Student: The target is an aminotransferase from Streptosporangiales, with this sequence: MPEYPSQTPSVTVEAVGRKCPIPIIMLAARLHEVPIGAVIAVTADDPAAHADIPAWCRMKMHEFVTERPLGRGSAFHIRRMY

The binder is a nanobody, which starts as: EVQLVESGGGLVQPGGSLTLSCAASGFTDSIWYMAWYRQAPGKKRELVAGIDDDGDADYADSVKGRFTISRDNAKNSVYLQMNSLRAEDTAVYYCAAVTYDEDTGEISTYWGQGTLVTVSS

Structure prediction before any mutation:
Amino acid sequence: MPEYPSQTPSVTVEAVGRKCPIPIIMLAARLHEVPIGAVIAVTADDPAAHADIPAWCRMKMHEFVTERPLGRGSAFHIRRMY
Amino acid sequence: EVQLVESGGGLVQPGGSLTLSCAASGFTDSIWYMAWYRQAPGKKRELVAGIDDDGDADYADSVKGRFTISRDNAKNSVYLQMNSLRAEDTAVYYCAAVTYDEDTGEISTYWGQGTLVTVSS
């Protein structure tokens, strides 16, 4: 499967400053705004997000694509699978 | 049984104020996020303001500076102070509460039945 268009997020959820599970709740609330197969991003700086966001993706069967470091926190890229 | 009960809606003149209240009961899980949404005739339901369990709030751009959300975690209640009301704020306002199951990743959103706010001269 080509990964090129799937790594560019069409929507970014801004959750820097929030503690888990809030970034996950905010991500899930907006996941339907992107087409199936497209990438959504969430920004977060809670250290727990490094483990919790990929784990949530596995539990809900969405693809965790990558984590991109930012000046504060990271942008976590998730592909909507359904 | 889970319930969200809104109150405080009504008719108000432009420039006026209202306070909406929402009380949550019957929840066995922590309520991580509470929010107010609104839906005007012919429009989609939109977020007005939300507040997490730490008290961090977010607002739609259209209400910033006019509306204030607050939360009483002991009572599982959320409030929306609406000031400087405009005709465009006319809508049914819905309370929402969000729970999260750490074992399954399940996010559940619960809705109240809504309270009507009409801003008219």

Where do they meet?

Tutor: The target offers a loop from Gly17 to Pro21, which includes the positively charged Arg18 and Lys19, and a helical surface bearing Ile22, Ile24, Ile25, Trp56, Met59 and Lys60. The binder reaches this site with its three binding loops, CDR1, CDR2 and CDR3. Numbering runs sequentially along each chain and follows no antibody scheme. All structures and outcomes here come from comparing computed models of the interface, not from measurement.

Student: The first candidate changes binder threonine 104 to leucine and isoleucine 107 to tryptophan, both in CDR3. What happens?

Tutor: Predicted affinity falls sharply. In the parent sequence, meaning the best design so far, Thr104 only grazes target Met59 and Lys60, while Ile107 nestles against target Ile24, Ile25 and Trp56. The candidate has no reliable binding pose. Tryptophan may be too bulky for that patch, but the two effects cannot be separated.

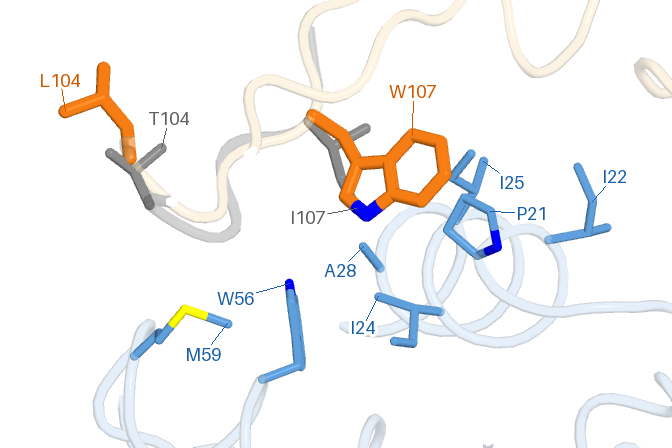
Threonine 104 to leucine and isoleucine 107 to tryptophan are overlaid on the parent's pose, with old side chains gray, new ones orange, and target residues including Ile24, Ile25, Trp56 and Met59 blue. The close-ups each come from a single predicted structure, whose polar contacts are dashed; the text counts only contacts that most of the models share.

Student: What about isoleucine 107 to phenylalanine alone?

Tutor: That brings a large fall in predicted affinity. Isoleucine's packing against the target gives way to a complex that cannot be placed with confidence. Both side chains are hydrophobic, so the likely issue is shape: a flat ring may not fit where a compact, branched chain does.

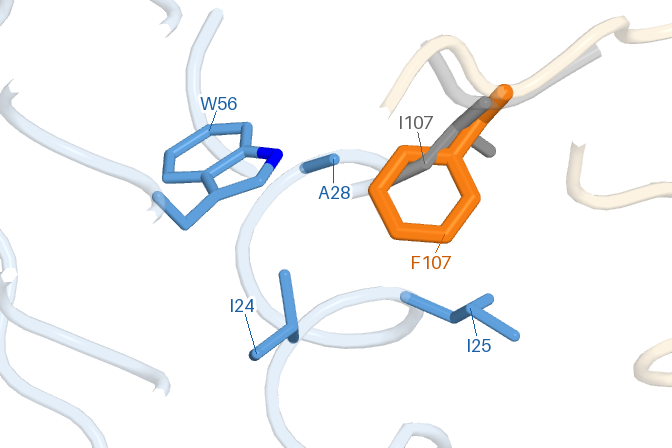
Isoleucine 107 to phenylalanine is shown beside target Ile24, Ile25, Ala28 and Trp56.

Student: And glutamate 106 to tyrosine together with isoleucine 107 to phenylalanine?

Tutor: Predicted affinity again falls a long way. Binder Glu106 forms a salt bridge with target Lys60, which neutral tyrosine cannot replace, and no dependable pose emerges. Since phenylalanine is already damaging alone, this says little about position 106.

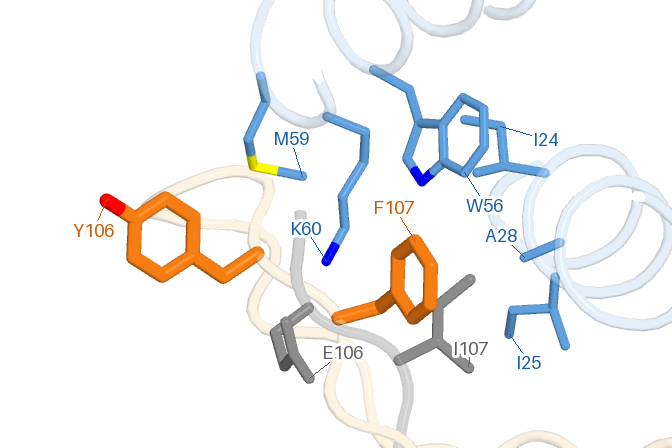
Glutamate 106 to tyrosine and isoleucine 107 to phenylalanine appear with target Ile24, Ile25, Trp56 and Lys60.

Student: Suppose the edits are tryptophan 32 to isoleucine and isoleucine 107 to tyrosine.

Tutor: Then predicted affinity falls steeply. Binder Trp32, in CDR1, lies against target Pro21 and Ile25, whereas the candidate's placement is uncertain. Removing that broad ring could hurt, as could putting a larger, more polar side chain at 107.

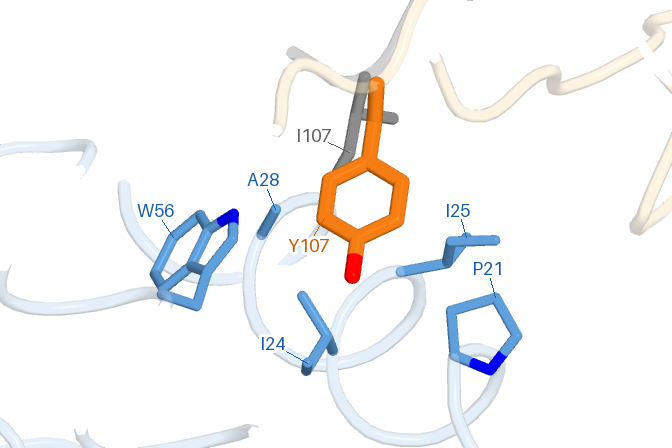
Isoleucine 107 to tyrosine is laid onto the parent's pose near target Ile24, Ile25 and Trp56.

Student: How does aspartate 52 to glutamate fare, in CDR2?

Tutor: The fall in predicted affinity is large. Binder Asp52 pairs with the charge of target Arg18 and sits against target Ile22, but glutamate yields no trustworthy pose. It keeps the charge and adds just one methylene, which suggests that the acid's reach matters.

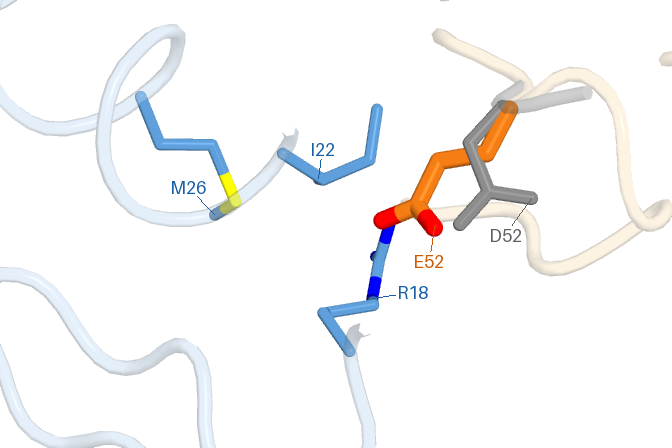
Aspartate 52 to glutamate is overlaid on the parent's pose with target Arg18, Ile22 and Met26.

Student: What does tyrosine 100 to leucine do?

Tutor: It makes predicted affinity fall heavily. Binder Tyr100, in CDR3, spans target Pro21 and Trp56, and with leucine the binding arrangement is unresolved. Aromatic rings stack well against proline and tryptophan, and leucine probably cannot cover the same surface. The starting design remains the parent sequence.

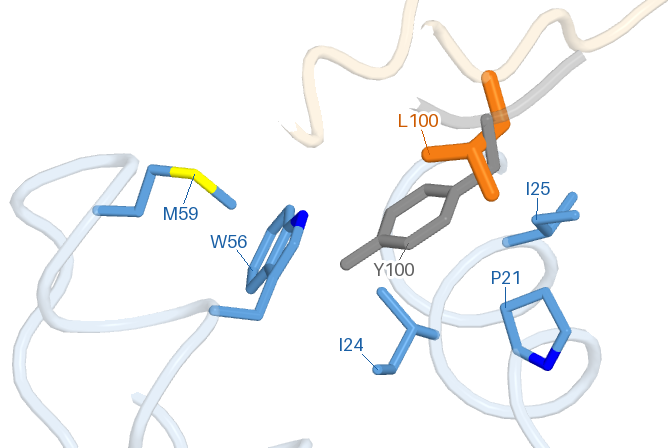
Tyrosine 100 to leucine is shown among target Pro21, Ile24, Ile25 and Trp56.

Student: How about tryptophan 32 to tyrosine with glycine 105 to tyrosine?

Tutor: Predicted affinity rises, and both edits enter the parent sequence. Tyr32 keeps the contacts with target Pro21 and Ile25 and adds Ile22. In CDR3, Tyr105 rests on target Ala55, replacing glycine's backbone hydrogen bond to target Trp56. Binder Asp54 also loses its salt bridge to target Lys19. The added packing may outweigh those losses, though neither edit can take the credit alone.

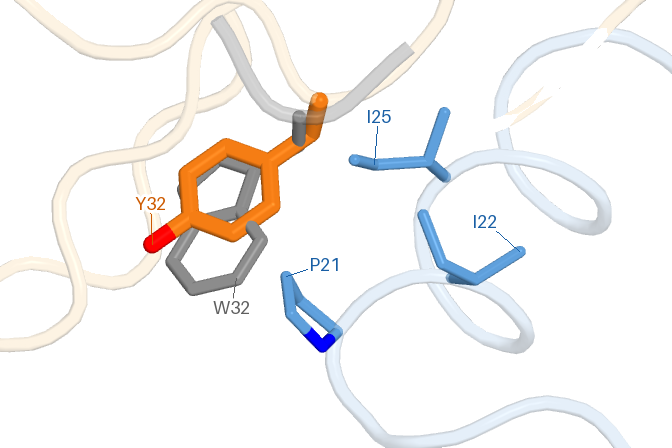
Tryptophan 32 to tyrosine appears beside target Pro21, Ile22 and Ile25.

Student: From that parent, what follows from tyrosine 33 to leucine and aspartate 52 to glutamate?

Tutor: Predicted affinity falls markedly. The parent's Tyr33, in CDR1, touches target Ile25 and Met26, and its Asp52 still pairs with target Arg18. The candidate has no convincing pose. Glutamate alone is costly in the starting design, so leucine's share is unknown.

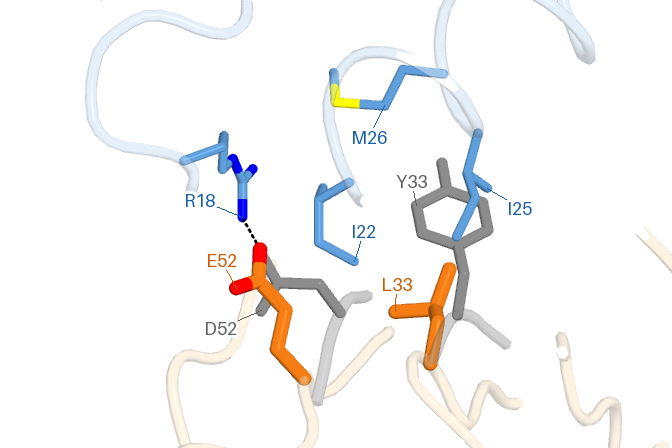
Tyrosine 33 to leucine and aspartate 52 to glutamate are drawn with target Arg18, Ile22, Ile25 and Met26.

Student: And returning tyrosine 105 to glycine while changing isoleucine 107 to phenylalanine?

Tutor: There is a steep fall in predicted affinity. The parent's contacts, Tyr105 with target Ala55 and Ile107 with the target's hydrophobic patch, have no reliable counterpart in the candidate. Phenylalanine is the likelier cause, given its effect alone.

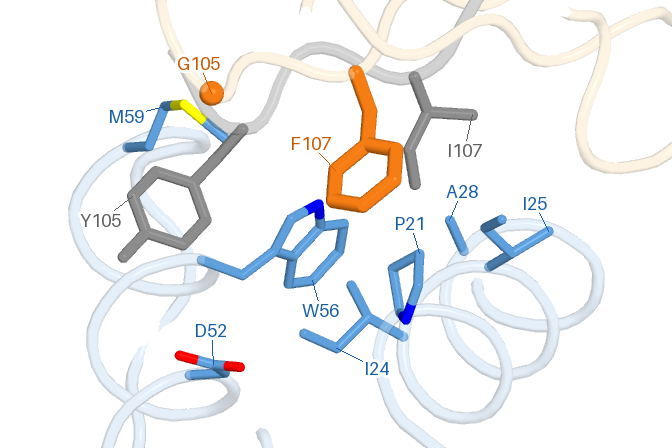
Tyrosine 105 to glycine and isoleucine 107 to phenylalanine are shown near target Ile24, Ile25, Trp56 and Met59.

Student: What if tyrosine 105 to glycine comes with aspartate 56 to tyrosine?

Tutor: Predicted affinity rises greatly, making this the parent sequence. In CDR2, binder Asp56 touches target Arg18 and makes a backbone hydrogen bond to it. Tyr56 instead lies against target Gly17 and Arg18, where a ring may suit arginine's flat charged group. Gly105 gives up target Ala55 and regains the hydrogen bond to target Trp56.

Elsewhere, binder Tyr100 gains packing with target Ile24 and Trp56, while binder Tyr32 loses target Ile22 and Ile25, and binder Tyr33 also leaves Ile25. Glycine may let CDR3 settle closer, but both edits could contribute.

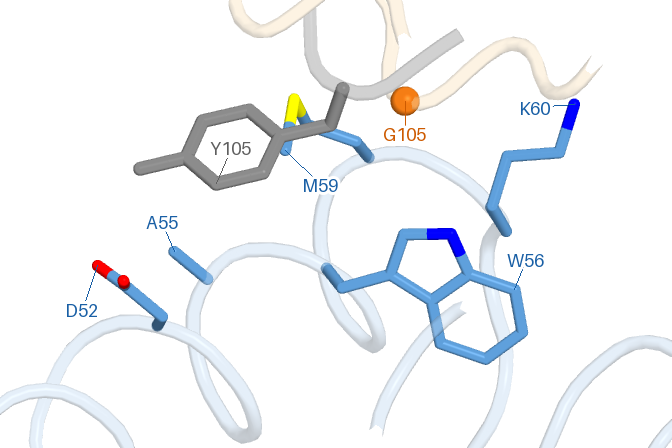
Tyrosine 105 to glycine appears with target Ala55, Trp56, Met59 and Lys60.

Student: What is the effect of tyrosine 32 to isoleucine?

Tutor: Predicted affinity falls far below the parent's. Tyr32 rests on target Pro21, whereas Ile32 meets target Ile25 and the binder shifts. Binder Tyr33 picks up target Ile25 and Met26, and binder Leu47 reaches target Arg30. However, binder Asp58 loses its salt bridge to target Arg18, and binder Tyr100 leaves target Ile24 and Trp56. A ring at 32 seems to help orient the whole binder.

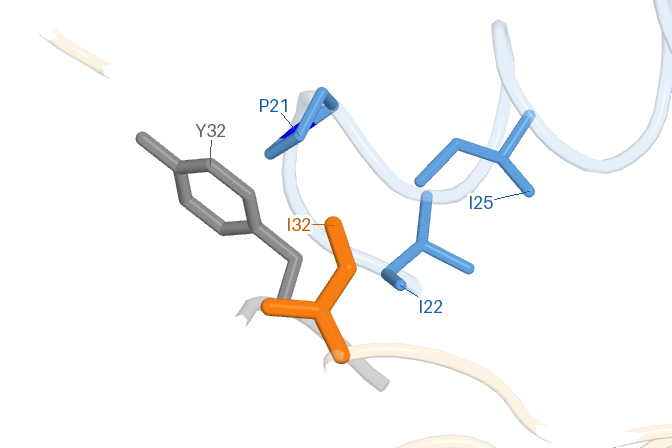
Tyrosine 32 to isoleucine is shown against target Pro21, Ile22 and Ile25.

Student: And tyrosine 32 to arginine with aspartate 52 to glutamine?

Tutor: A large fall in predicted affinity follows, with no credible pose. The edits remove the ring on target Pro21 and the charge paired with target Arg18. They also make the binder more positive near a positive target loop. Any of these could contribute.

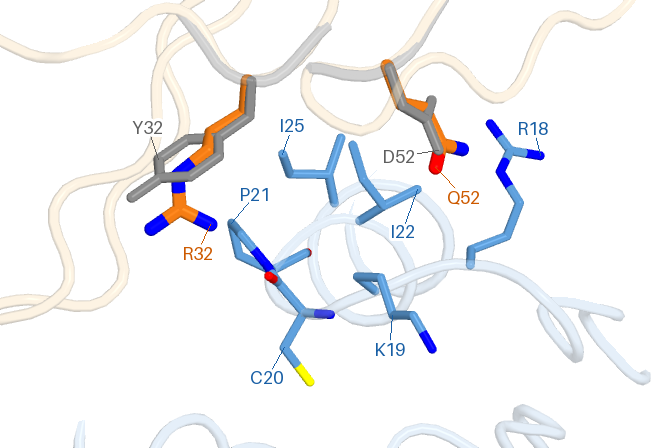
Tyrosine 32 to arginine and aspartate 52 to glutamine are laid onto the parent's pose near target Arg18, Lys19, Pro21 and Ile22.

Student: How does glutamate 102 to tyrosine do, in CDR3?

Tutor: Predicted affinity rises, and the edit joins the parent sequence. Glu102 only brushes target Met59, while Tyr102 settles against target Pro21, and binder Tyr33 gains contact with target Ile22. The benefit plausibly comes from turning a nearly idle side chain into another ring around that proline.

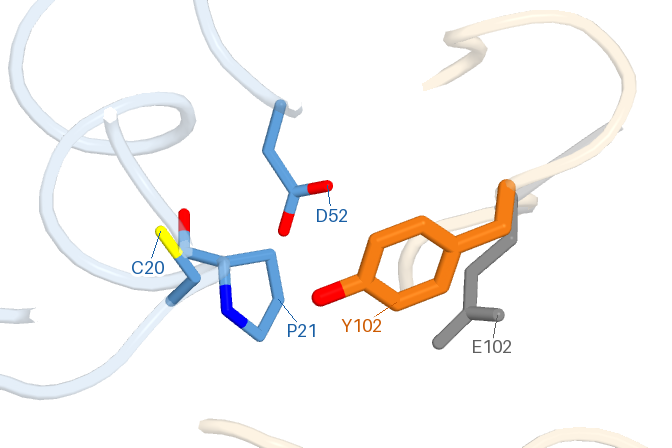
Glutamate 102 to tyrosine is drawn beside target Cys20, Pro21 and Asp52.

Student: What about tyrosine 32 to isoleucine plus isoleucine 107 to phenylalanine?

Tutor: Predicted affinity falls sharply. In a shifted pose, Ile32 trades target Pro21 for Ile22 and Ile25, and Phe107 keeps target Ile25 but loses Ile24. Binder Tyr33 slides from target Ile22 to Ile25 and Met26, binder Tyr100 loses target Ile24 and Trp56, and binder Lys44 approaches the like charge of target Arg80. Each edit is harmful alone in an earlier parent, so both probably matter.

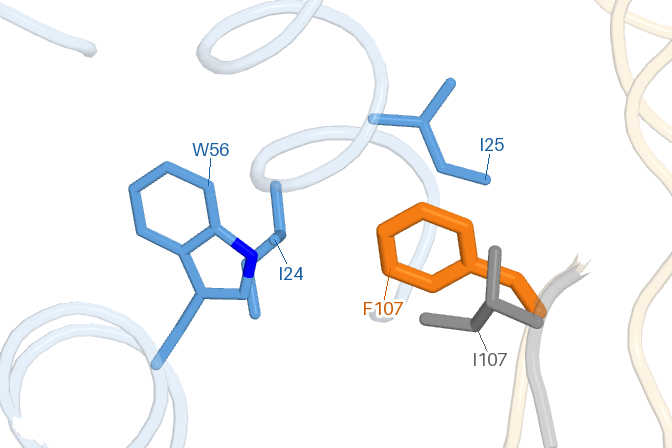
Isoleucine 107 to phenylalanine appears with target Ile24, Ile25 and Trp56, with the parent laid onto the new pose.

Student: Suppose the candidate has tyrosine 102 to glycine and isoleucine 107 to tyrosine.

Tutor: Its predicted affinity falls a great deal. Glycine has no side chain to replace the ring on target Pro21, and tyrosine may crowd target Ile24 and Ile25, where isoleucine fits. The pose is too uncertain to check either idea.

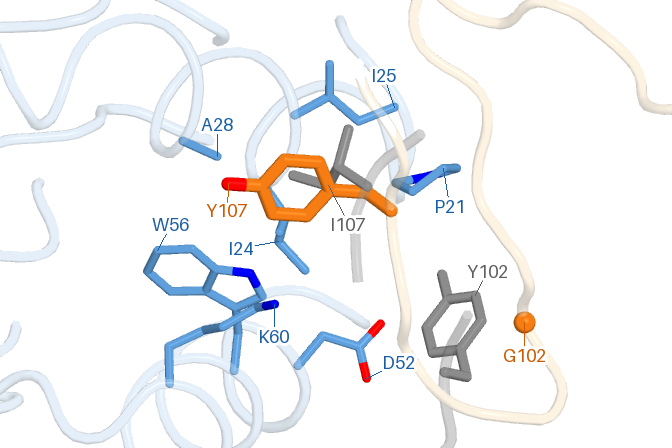
Tyrosine 102 to glycine and isoleucine 107 to tyrosine are shown with target Pro21, Ile24, Ile25 and Trp56.

Student: And tyrosine 56 to aspartate with tyrosine 102 to glutamate?

Tutor: Predicted affinity falls substantially, so the parent sequence stays. Binder Asp56 still touches target Arg18 and recovers its backbone hydrogen bond, but Glu102 makes no lasting contact in place of the ring on target Pro21. Binder Tyr33 also loses target Ile22. The fall appears larger than the earlier gain from Tyr102, suggesting that Tyr56 helps too, although the contacts do not show why.

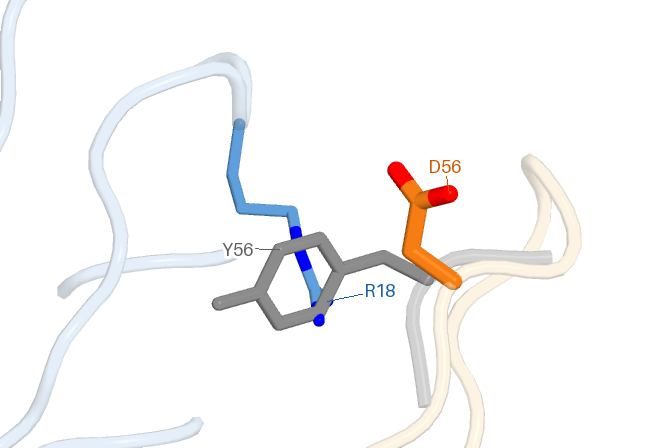
Tyrosine 56 to aspartate is shown beside target Arg18, with the parent laid onto the new pose.

Student: Which design comes out best overall?

Tutor: The one carrying tryptophan 32 to tyrosine, aspartate 56 to tyrosine and glutamate 102 to tyrosine. Its modelled interface is confident, and its predicted affinity is far above the start's. Its sequence is: EVQLVESGGGLVQPGGSLTLSCAASGFTDSIYYMAWYRQAPGKKRELVAGIDDDGYADYADSVKGRFTISRDNAKNSVYLQMNSLRAEDTAVYYCAAVTYDYDTGEISTYWGQGTLVTVSS

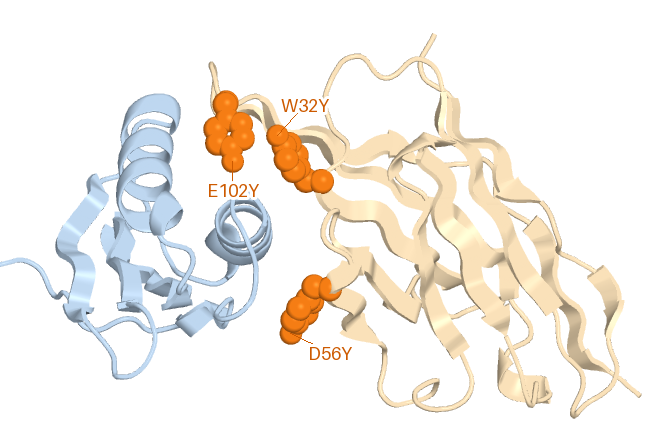
The whole complex shows the target in pale blue and the binder in pale orange, with the changed side chains Tyr32, Tyr56 and Tyr102 as orange spheres.

Student: So what does this target want from a binder?

Tutor: The predictions favor aromatic rings around target Pro21, supplied by binder Tyr32, Tyr100 and Tyr102, with Tyr100 also reaching target Ile24 and Trp56. At target Arg18, they favor the short acid of binder Asp52 and probably the ring of binder Tyr56. Against target Ile24 and Ile25, they favor the compact, branched binder Ile107.

The preferred binder also keeps Tyr33 on target Ile22, Val98 on target Ile25, Gly105 hydrogen bonded to target Trp56 and Glu106 paired with target Lys60, though no single-edit candidate tests these. The predictions argue against aromatics at binder position 107, a longer acid at 52, and replacing the rings at 32 or 100 with aliphatic side chains.